Engineer: The target is a GNAT family acetyltransferase from Pseudomonadota: MAIEIRAADEEDAGGISEVIVAALRTTNAKDYSQAVIEQVETSFSPSAVAVLIGKRMVFVALEGNTVIGTASLDGQVVRTVFVRPQSHGQGIGSLLMNTVEQTARRLGIETLSVPSSVTAELFYKRLGYSAVRETFHGEERTIVMERYLMSSDLA

The starting binder is a nanobody: EVQLVESGGGLVQAGGSLRLSCAASGFTFSDLETTWYRQAPGKEREWVAAIDSDGIITYADSVKGRFTISRDNSKNTVYLQMNSLKPEDTAVYYCNVTDFRYGPFEIFYWGQGTQVTVSS

Predicted complex (target, then binder):
């Protein structure tokens, strides 16, 4: 199947919201309290996503006209990297991250940071990120990971 | 329970100044990103200024040099100093806090807004 990666526009806000909510509901019982789940769902309503598209560099992965993944760049921080559960195992997350990293290099960003879940740590490690610290909110653990973007990625 | 309360809006003549405040309960501003947004009648909500947990500050081009965001951790309050105000700055100003500390997920909290009206 052909997967298109492009910058999001405001018309993508609904599709991005659906991807995030679907990903959240797949992981919610294991990693986060119901209160956190509900707040995240509110924070990524279609209207809230439209605000983020205006503030961040947001990308979508498309299969036909359907948004199946998203990632964004917020300064030097990679945020909101999600792929529809039904589309896992097709390298879509890697394609999105490649686009984010290329964009960061064009902007002169030397180091990318990503707040990873425990589950996603191996994915980022395989892409060349290293854990640099952990943070906690109650029982929820975040692994902050970083990658230095050097000219070796340009060779 | 997290609550954000904006204050300091009002009516001011063009060229004047106002200082908006965003007071928080239920969290500490120094750990989070705070963004001021505004929404003019009939327009989409737009970001204006942000200060992140590391103290990195950014401004929208339309307000650079006129607006200053700051954080006072002793009062758990974020400010927006608005100088050289223009009629096009008329809007409801909203304080937004983004909590990035829940892994790959983000949680946003919004205040109810404070009206700023700049007369010509």
């Amino acid at each position: 199947m052909a997967i298109e990666i492009r910058a999001a526009d405001e018309e993508d806000a609904g599709g991005i919201s659906e991807v995030i909510v679907a990903a959240l509901r797949t992981t919610n019982a294991k990693d986060y309290s119901q209160a956190v789940i509900e707040q995240v769902e509110t924070s990524f309503s279609p209207s809230a996503v439209a605000v983020l598209i205006g503030k961040r560099m947001v990308f979508v992965a498309l299969e036909g006209n359907t948004v199946i993944g998203t990632a964004s760049l917020d300064g030097q921080v990679v945020r909101t990297v999600f792929v529809r559960p039904q589309s896992h195992g097709q390298g879509i997350g890697s394609l999105l991250m490649n686009t984010v990293e290329q964009t960061a290099r064009r902007l002169g960003i030397e180091t990318l940071s990503v707040p990873s879940s425990v589950t996603a740590e191996l994915f980022y490690k395989r892409l060349g990120y290293s854990a640099v610290r952990e943070t906690f909110h109650g029982e929820e653990r975040t692994i902050v990971m970083e990658r230095y973007l050097m000219s070796s990625d340009l060779a | 329970e997290v609550q954000l309360v904006e204050s300091g809006g009002g009516l001011v003549q063009a060229g004047g100044s106002l200082r908006l405040s965003c007071a928080a309960s239920g969290f500490t501003f120094s750990d989070l990103e705070t963004t001021w947004y505004r929404q003019a009648p009939g327009k989409e909500r737009e970001w204006v200024a942000a200060i992140d947990s590391d103290g990195i500050i950014t401004y929208a081009d339309s307000v650079k040099g006129r607006f200053t965001i700051s954080r006072d951790n002793s009062k758990n309050t974020v400010y927006l100093q608005m100088n050289s105000l223009k009629p096009e700055d008329t809007a409801v100003y909203y304080c937004n806090v983004t909590d990035f500390r829940y892994g790959p997920f983000e949680i946003f909290y919004w205040g109810q807004g404070t009206q700023v009206t700049v007369s010509s």

What does the site look like?

Analyst: Helices supply target residues such as Leu24, Val40, Phe44 and Lys55, strands supply Arg79 and His137, and loops add Tyr32 and Phe82. Numbering runs sequentially along each chain, without an antibody scheme. Every structure and outcome here is computed, and nothing is measured. The starting design, our first baseline, has no reliable pose.

Engineer: What do Thr98Ile and Ile107Leu do in the binder's CDR3?

Analyst: The mutant ranks lower than the baseline. One change removes a hydroxyl and the other shifts a branch point, but neither design docks convincingly, so contacts offer no explanation.

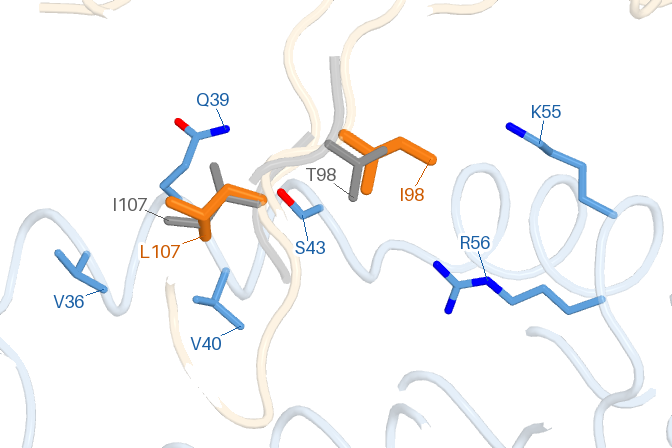
Thr98Ile and Ile107Leu with target Val40, Ser43 and Lys55, old side chains in gray, new ones in orange and target residues in blue. Only one of the repeated predictions is pictured each time, with dashes for its possible hydrogen bonds; some don't hold up in repeat predictions, and the text doesn't count them.

Engineer: And Glu106Lys, in the same loop?

Analyst: It is a predicted loss. The charge reverses, but the pose stays uncertain, so no particular repulsion can be blamed.

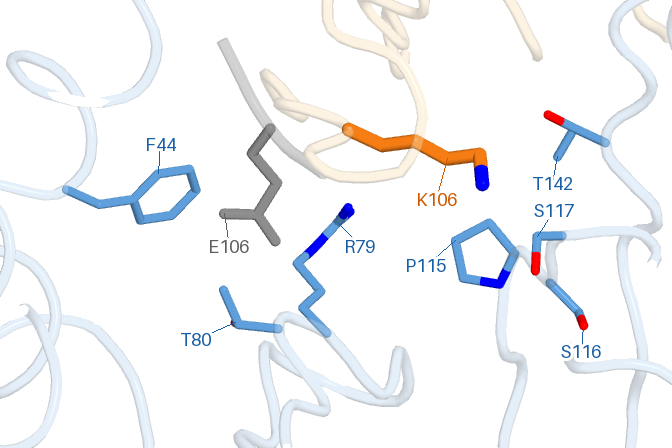
Glu106Lys with target Phe44, Arg79 and Thr80.

Engineer: What about Arg101Trp with Glu106Ser?

Analyst: That pair scores below the baseline. Charged CDR3 residues give way to a large aromatic and a small polar one, still without a dependable placement.

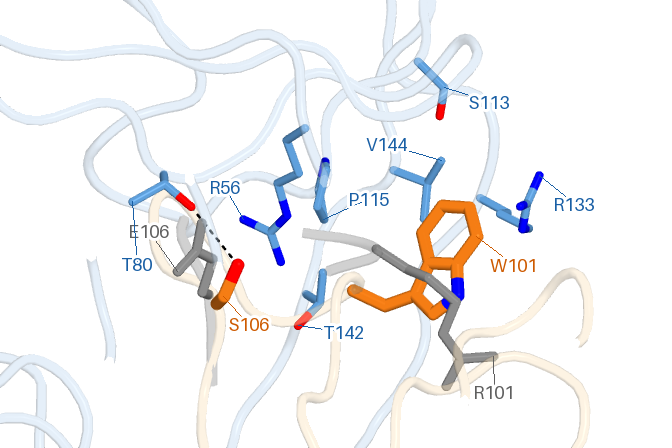
Arg101Trp and Glu106Ser with target Arg56, Arg133 and Thr142, the old binder overlaid on the new pose.

Engineer: How does Phe100Leu fare?

Analyst: It is computed to be unfavorable. This CDR3 position stays hydrophobic and loses its ring, and no trustworthy contacts show why that matters.

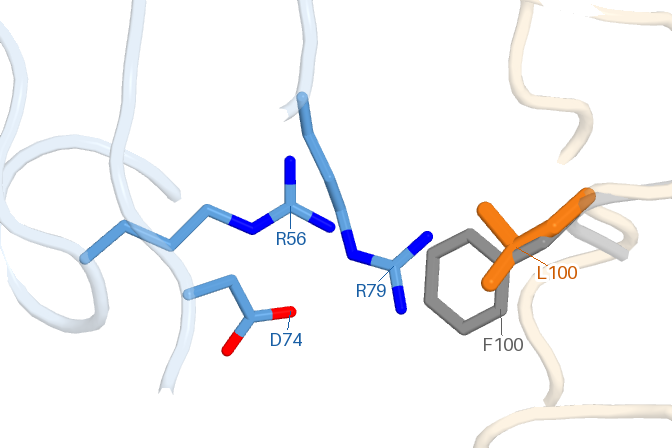
Phe100Leu with target Arg56, Asp74 and Arg79.

Engineer: And Glu106Leu with Phe108Leu?

Analyst: The mutant ranks lower. Trading an acid and a ring for leucines leaves the docking unresolved, so we keep the starting design.

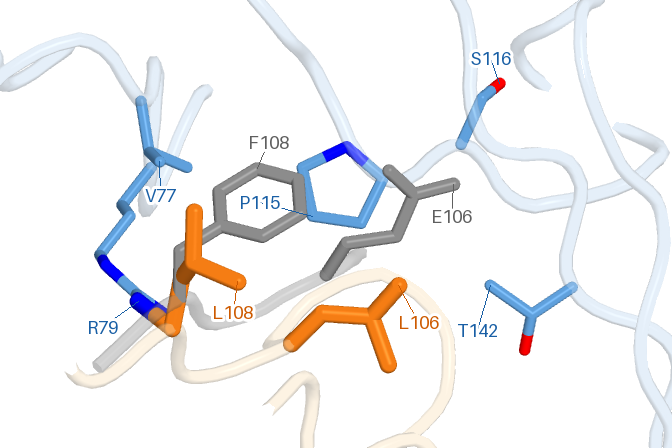
Glu106Leu and Phe108Leu with target Val77, Arg79 and Pro115, the old binder overlaid on the new pose.

Engineer: What does Phe105Leu do?

Analyst: The modelled interaction gets much stronger, and this becomes the baseline. A confident pose appears, with the binder's Leu105, in CDR3, nestled against target Leu24, Tyr32, Val40 and Phe82. Leucine probably fits this hydrophobic pocket better than a broad, rigid ring does.

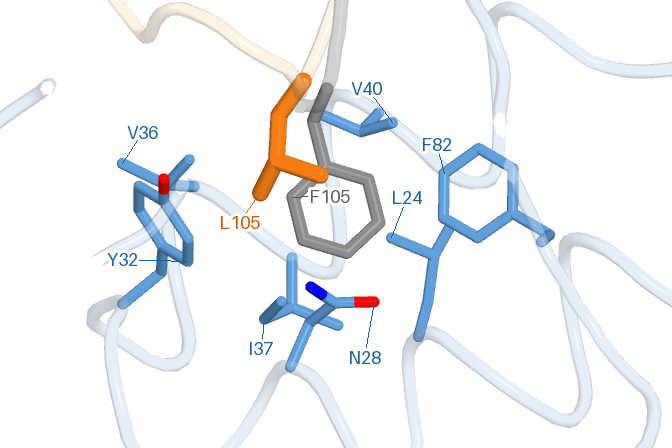
Phe105Leu with target Leu24, Tyr32, Val40 and Phe82.

Engineer: What happens with Pro104Tyr and Phe108Trp?

Analyst: They bring a large predicted loss. In the baseline, Pro104 rests on target Tyr32, Ser116 and Ser117. Phe108 lies against target Ser43, Phe44 and Leu52, with a backbone hydrogen bond to Ser43. The mutant has no reliable pose. Extra bulk or the loss of proline's rigidity could be responsible, but the changes cannot be separated.

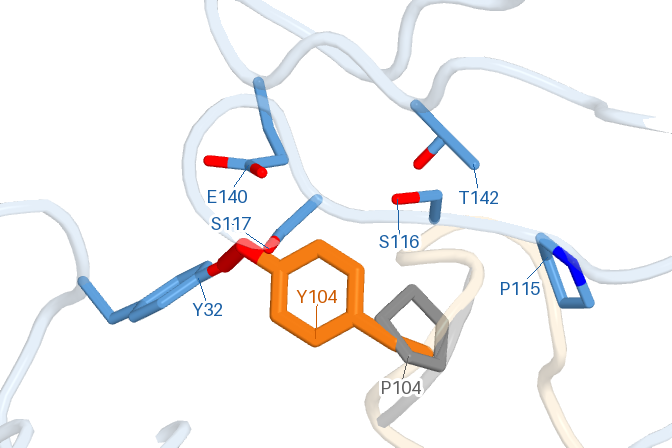
Pro104Tyr with target Tyr32, Ser116 and Ser117.

Engineer: And Tyr102Pro?

Analyst: It ranks far lower. Tyr102, in CDR3, touches target Val36, His137 and Glu140, and with proline the pose becomes uncertain. Proline removes the aromatic surface and restricts the backbone, and either may unseat the loop.

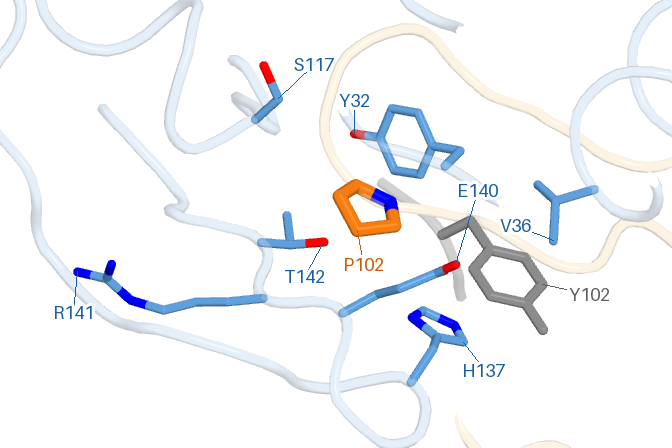
Tyr102Pro with target Val36, His137 and Glu140.

Engineer: What about Glu33Asp in CDR1, together with Phe100Leu?

Analyst: The pair scores below the baseline. Glu33 sits near the like-charged target Asp74, while the shorter Asp33 has no lasting contact. Leucine at 100 still meets target Arg79, though it lacks a ring to lay against the arginine. Phe100Leu also ranks lower alone in the starting design, so it may contribute here.

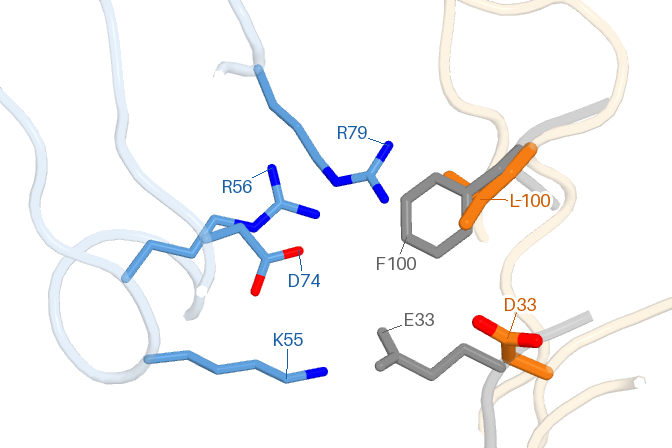
Glu33Asp and Phe100Leu with target Lys55, Asp74 and Arg79.

Engineer: How does Thr98Ala do?

Analyst: It is a predicted gain and is carried forward. Neither threonine nor alanine steadily touches the target, but the binder's Glu106 now leans on target Arg79. The effect looks indirect, perhaps because a smaller residue at the base of CDR3 lets the loop settle differently.

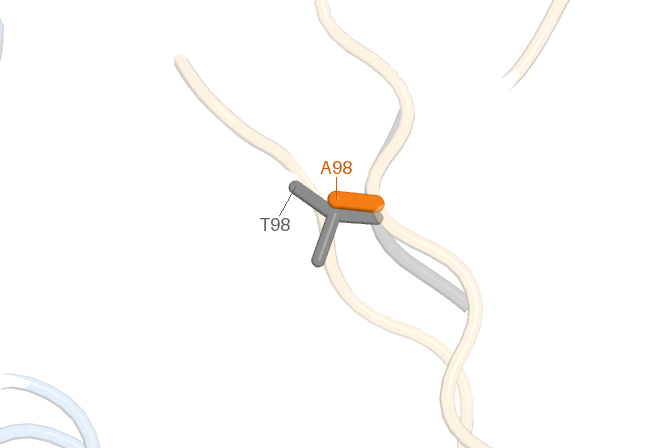
Thr98Ala, with no target residue near enough to draw.

Engineer: And Leu32Phe in CDR1 with Phe108His?

Analyst: This mutant ranks higher, so both changes join the baseline. Binder position 32 makes no steady contact before or after. His108 keeps the backbone hydrogen bond and packing with target Ser43, but gives up Phe44 and Leu52. The binder's Glu33 also loses a salt bridge to target Lys55, and Glu106 loses its contact with target Arg79 and its hydrogen bond to Thr80. These losses don't explain the result, and neither change can be credited alone.

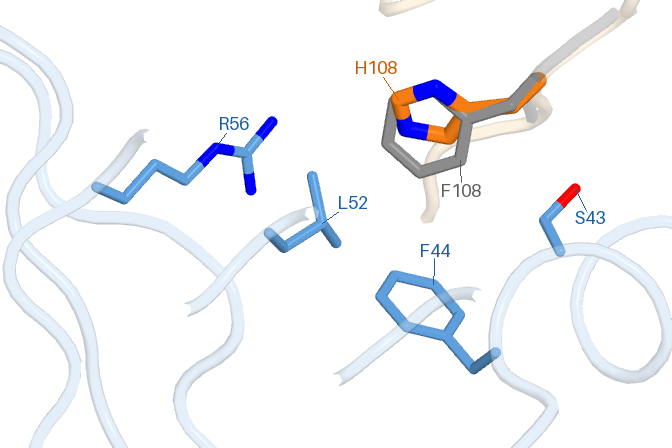
Phe108His with target Ser43, Phe44, Leu52 and Arg56.

Engineer: What do Phe100Met and Leu105Phe do together?

Analyst: The modelled interaction gets much weaker. Methionine still lies against target Arg79. Phe105 keeps leucine's target partners, Leu24, Asn28, Tyr32, Val40 and Phe82, and also reaches Ile20, while the binder's framework Arg45 loses target Val51. Touching more of the target need not mean fitting better. Given the result for Phe105Leu alone, the ring is the likelier cause, though methionine may add to it.

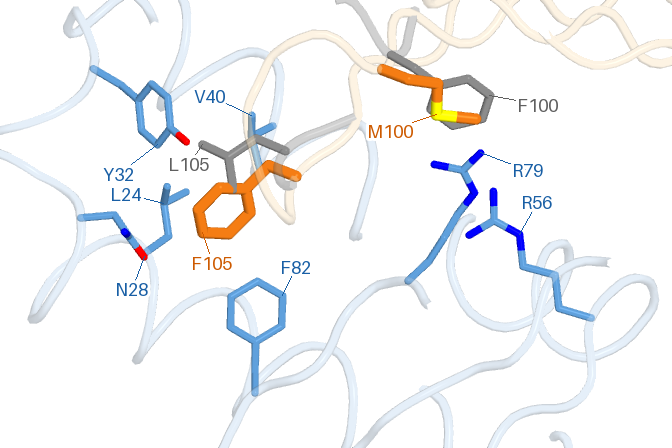
Phe100Met and Leu105Phe with target Leu24, Tyr32, Arg79 and Phe82.

Engineer: What about Tyr109Arg, at the end of CDR3?

Analyst: It ranks about level with the baseline, which keeps its tyrosine. Both residues hydrogen-bond to target Gln39, suggesting that this position accepts quite different polar side chains.

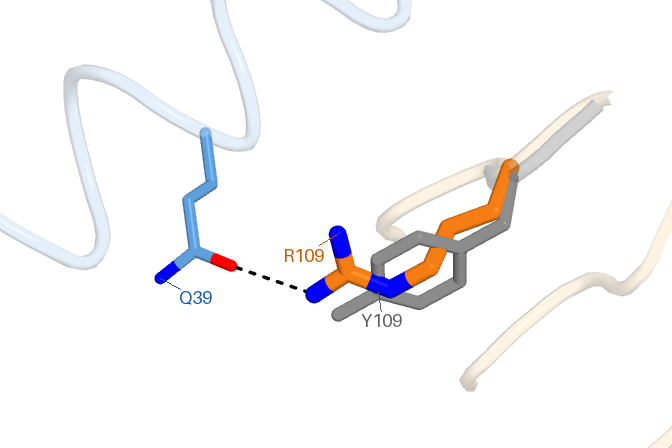
Tyr109Arg with target Gln39.

Engineer: And Phe100Pro?

Analyst: It is computed to be strongly unfavorable. The baseline's Phe100 packs against target Arg79, whereas the mutant has no dependable pose. Leucine and methionine preserve that contact, so proline's backbone constraint probably adds to the cost of losing the aromatic ring.

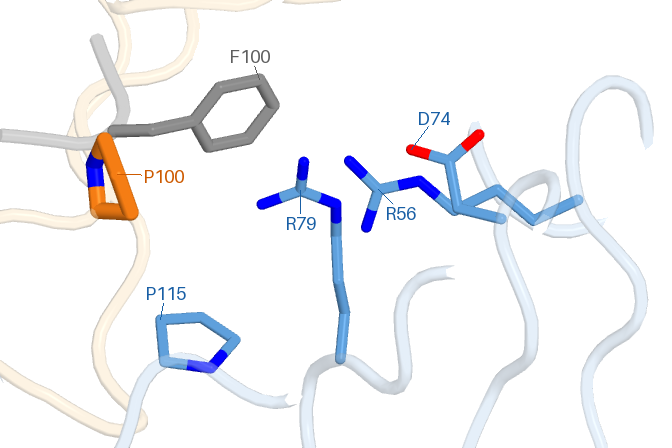
Phe100Pro with target Arg56, Asp74, Arg79 and Pro115.

Engineer: How does Arg101Glu fare?

Analyst: It scores below the baseline. Arg101 rests against target His137, and glutamate keeps that contact while adding a hydrogen bond to it. The contacts therefore don't account for the predicted loss, although an acid may be less welcome near target Glu140.

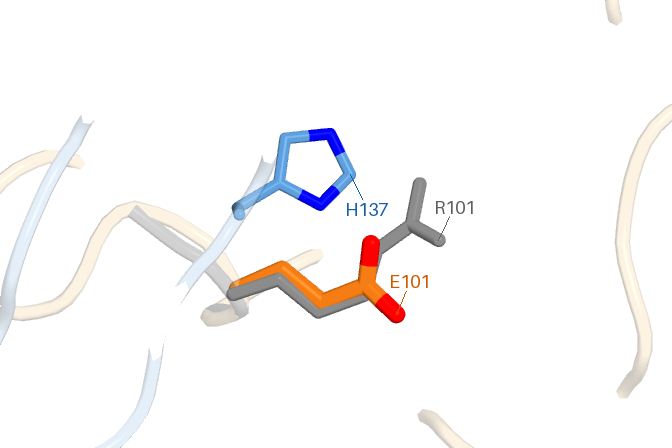
Arg101Glu with target His137.

Engineer: Which design is best overall?

Analyst: The one carrying Leu32Phe, Thr98Ala, Phe105Leu and Phe108His. It ranks far higher than the start and has a confident predicted interface. Its sequence is: EVQLVESGGGLVQAGGSLRLSCAASGFTFSDFETTWYRQAPGKEREWVAAIDSDGIITYADSVKGRFTISRDNSKNTVYLQMNSLKPEDTAVYYCNVADFRYGPLEIHYWGQGTQVTVSS

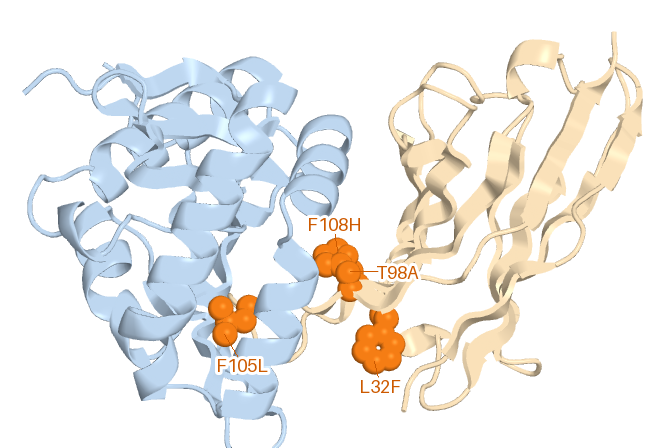
The final complex, with the target in pale blue, the binder in pale orange and side chains that differ from the start as orange spheres.

Engineer: So what does this target want from a binder?

Analyst: The predictions favor an interface carried by CDR3, above all by leucine at 105 in the pocket around target Leu24, Tyr32, Val40 and Phe82. Beside it, they favor aromatic Tyr102 against target Val36 and His137, Phe100 against target Arg79, and Arg101 over glutamate at target His137. Small alanine suits position 98. Compact Pro104 on target Ser116 and Ser117 looks worth keeping, though it is never changed alone.

In the final model, Glu106 forms a salt bridge with target Arg56, and hydrophobic Ile107 covers target Gln39 and Val40. The backbones of Gly103 and His108 hydrogen-bond to target Thr142 and Ser43, respectively, while either tyrosine or arginine at 109 can bond to target Gln39. The framework adds support, with Tyr37, Arg45 and Trp110 on target Val51, and Trp47 on target Lys55.

The predictions argue against phenylalanine at 105, proline at 100 or 102, enlarging 104 and 108 together, and reversing the charge at 101 or 106.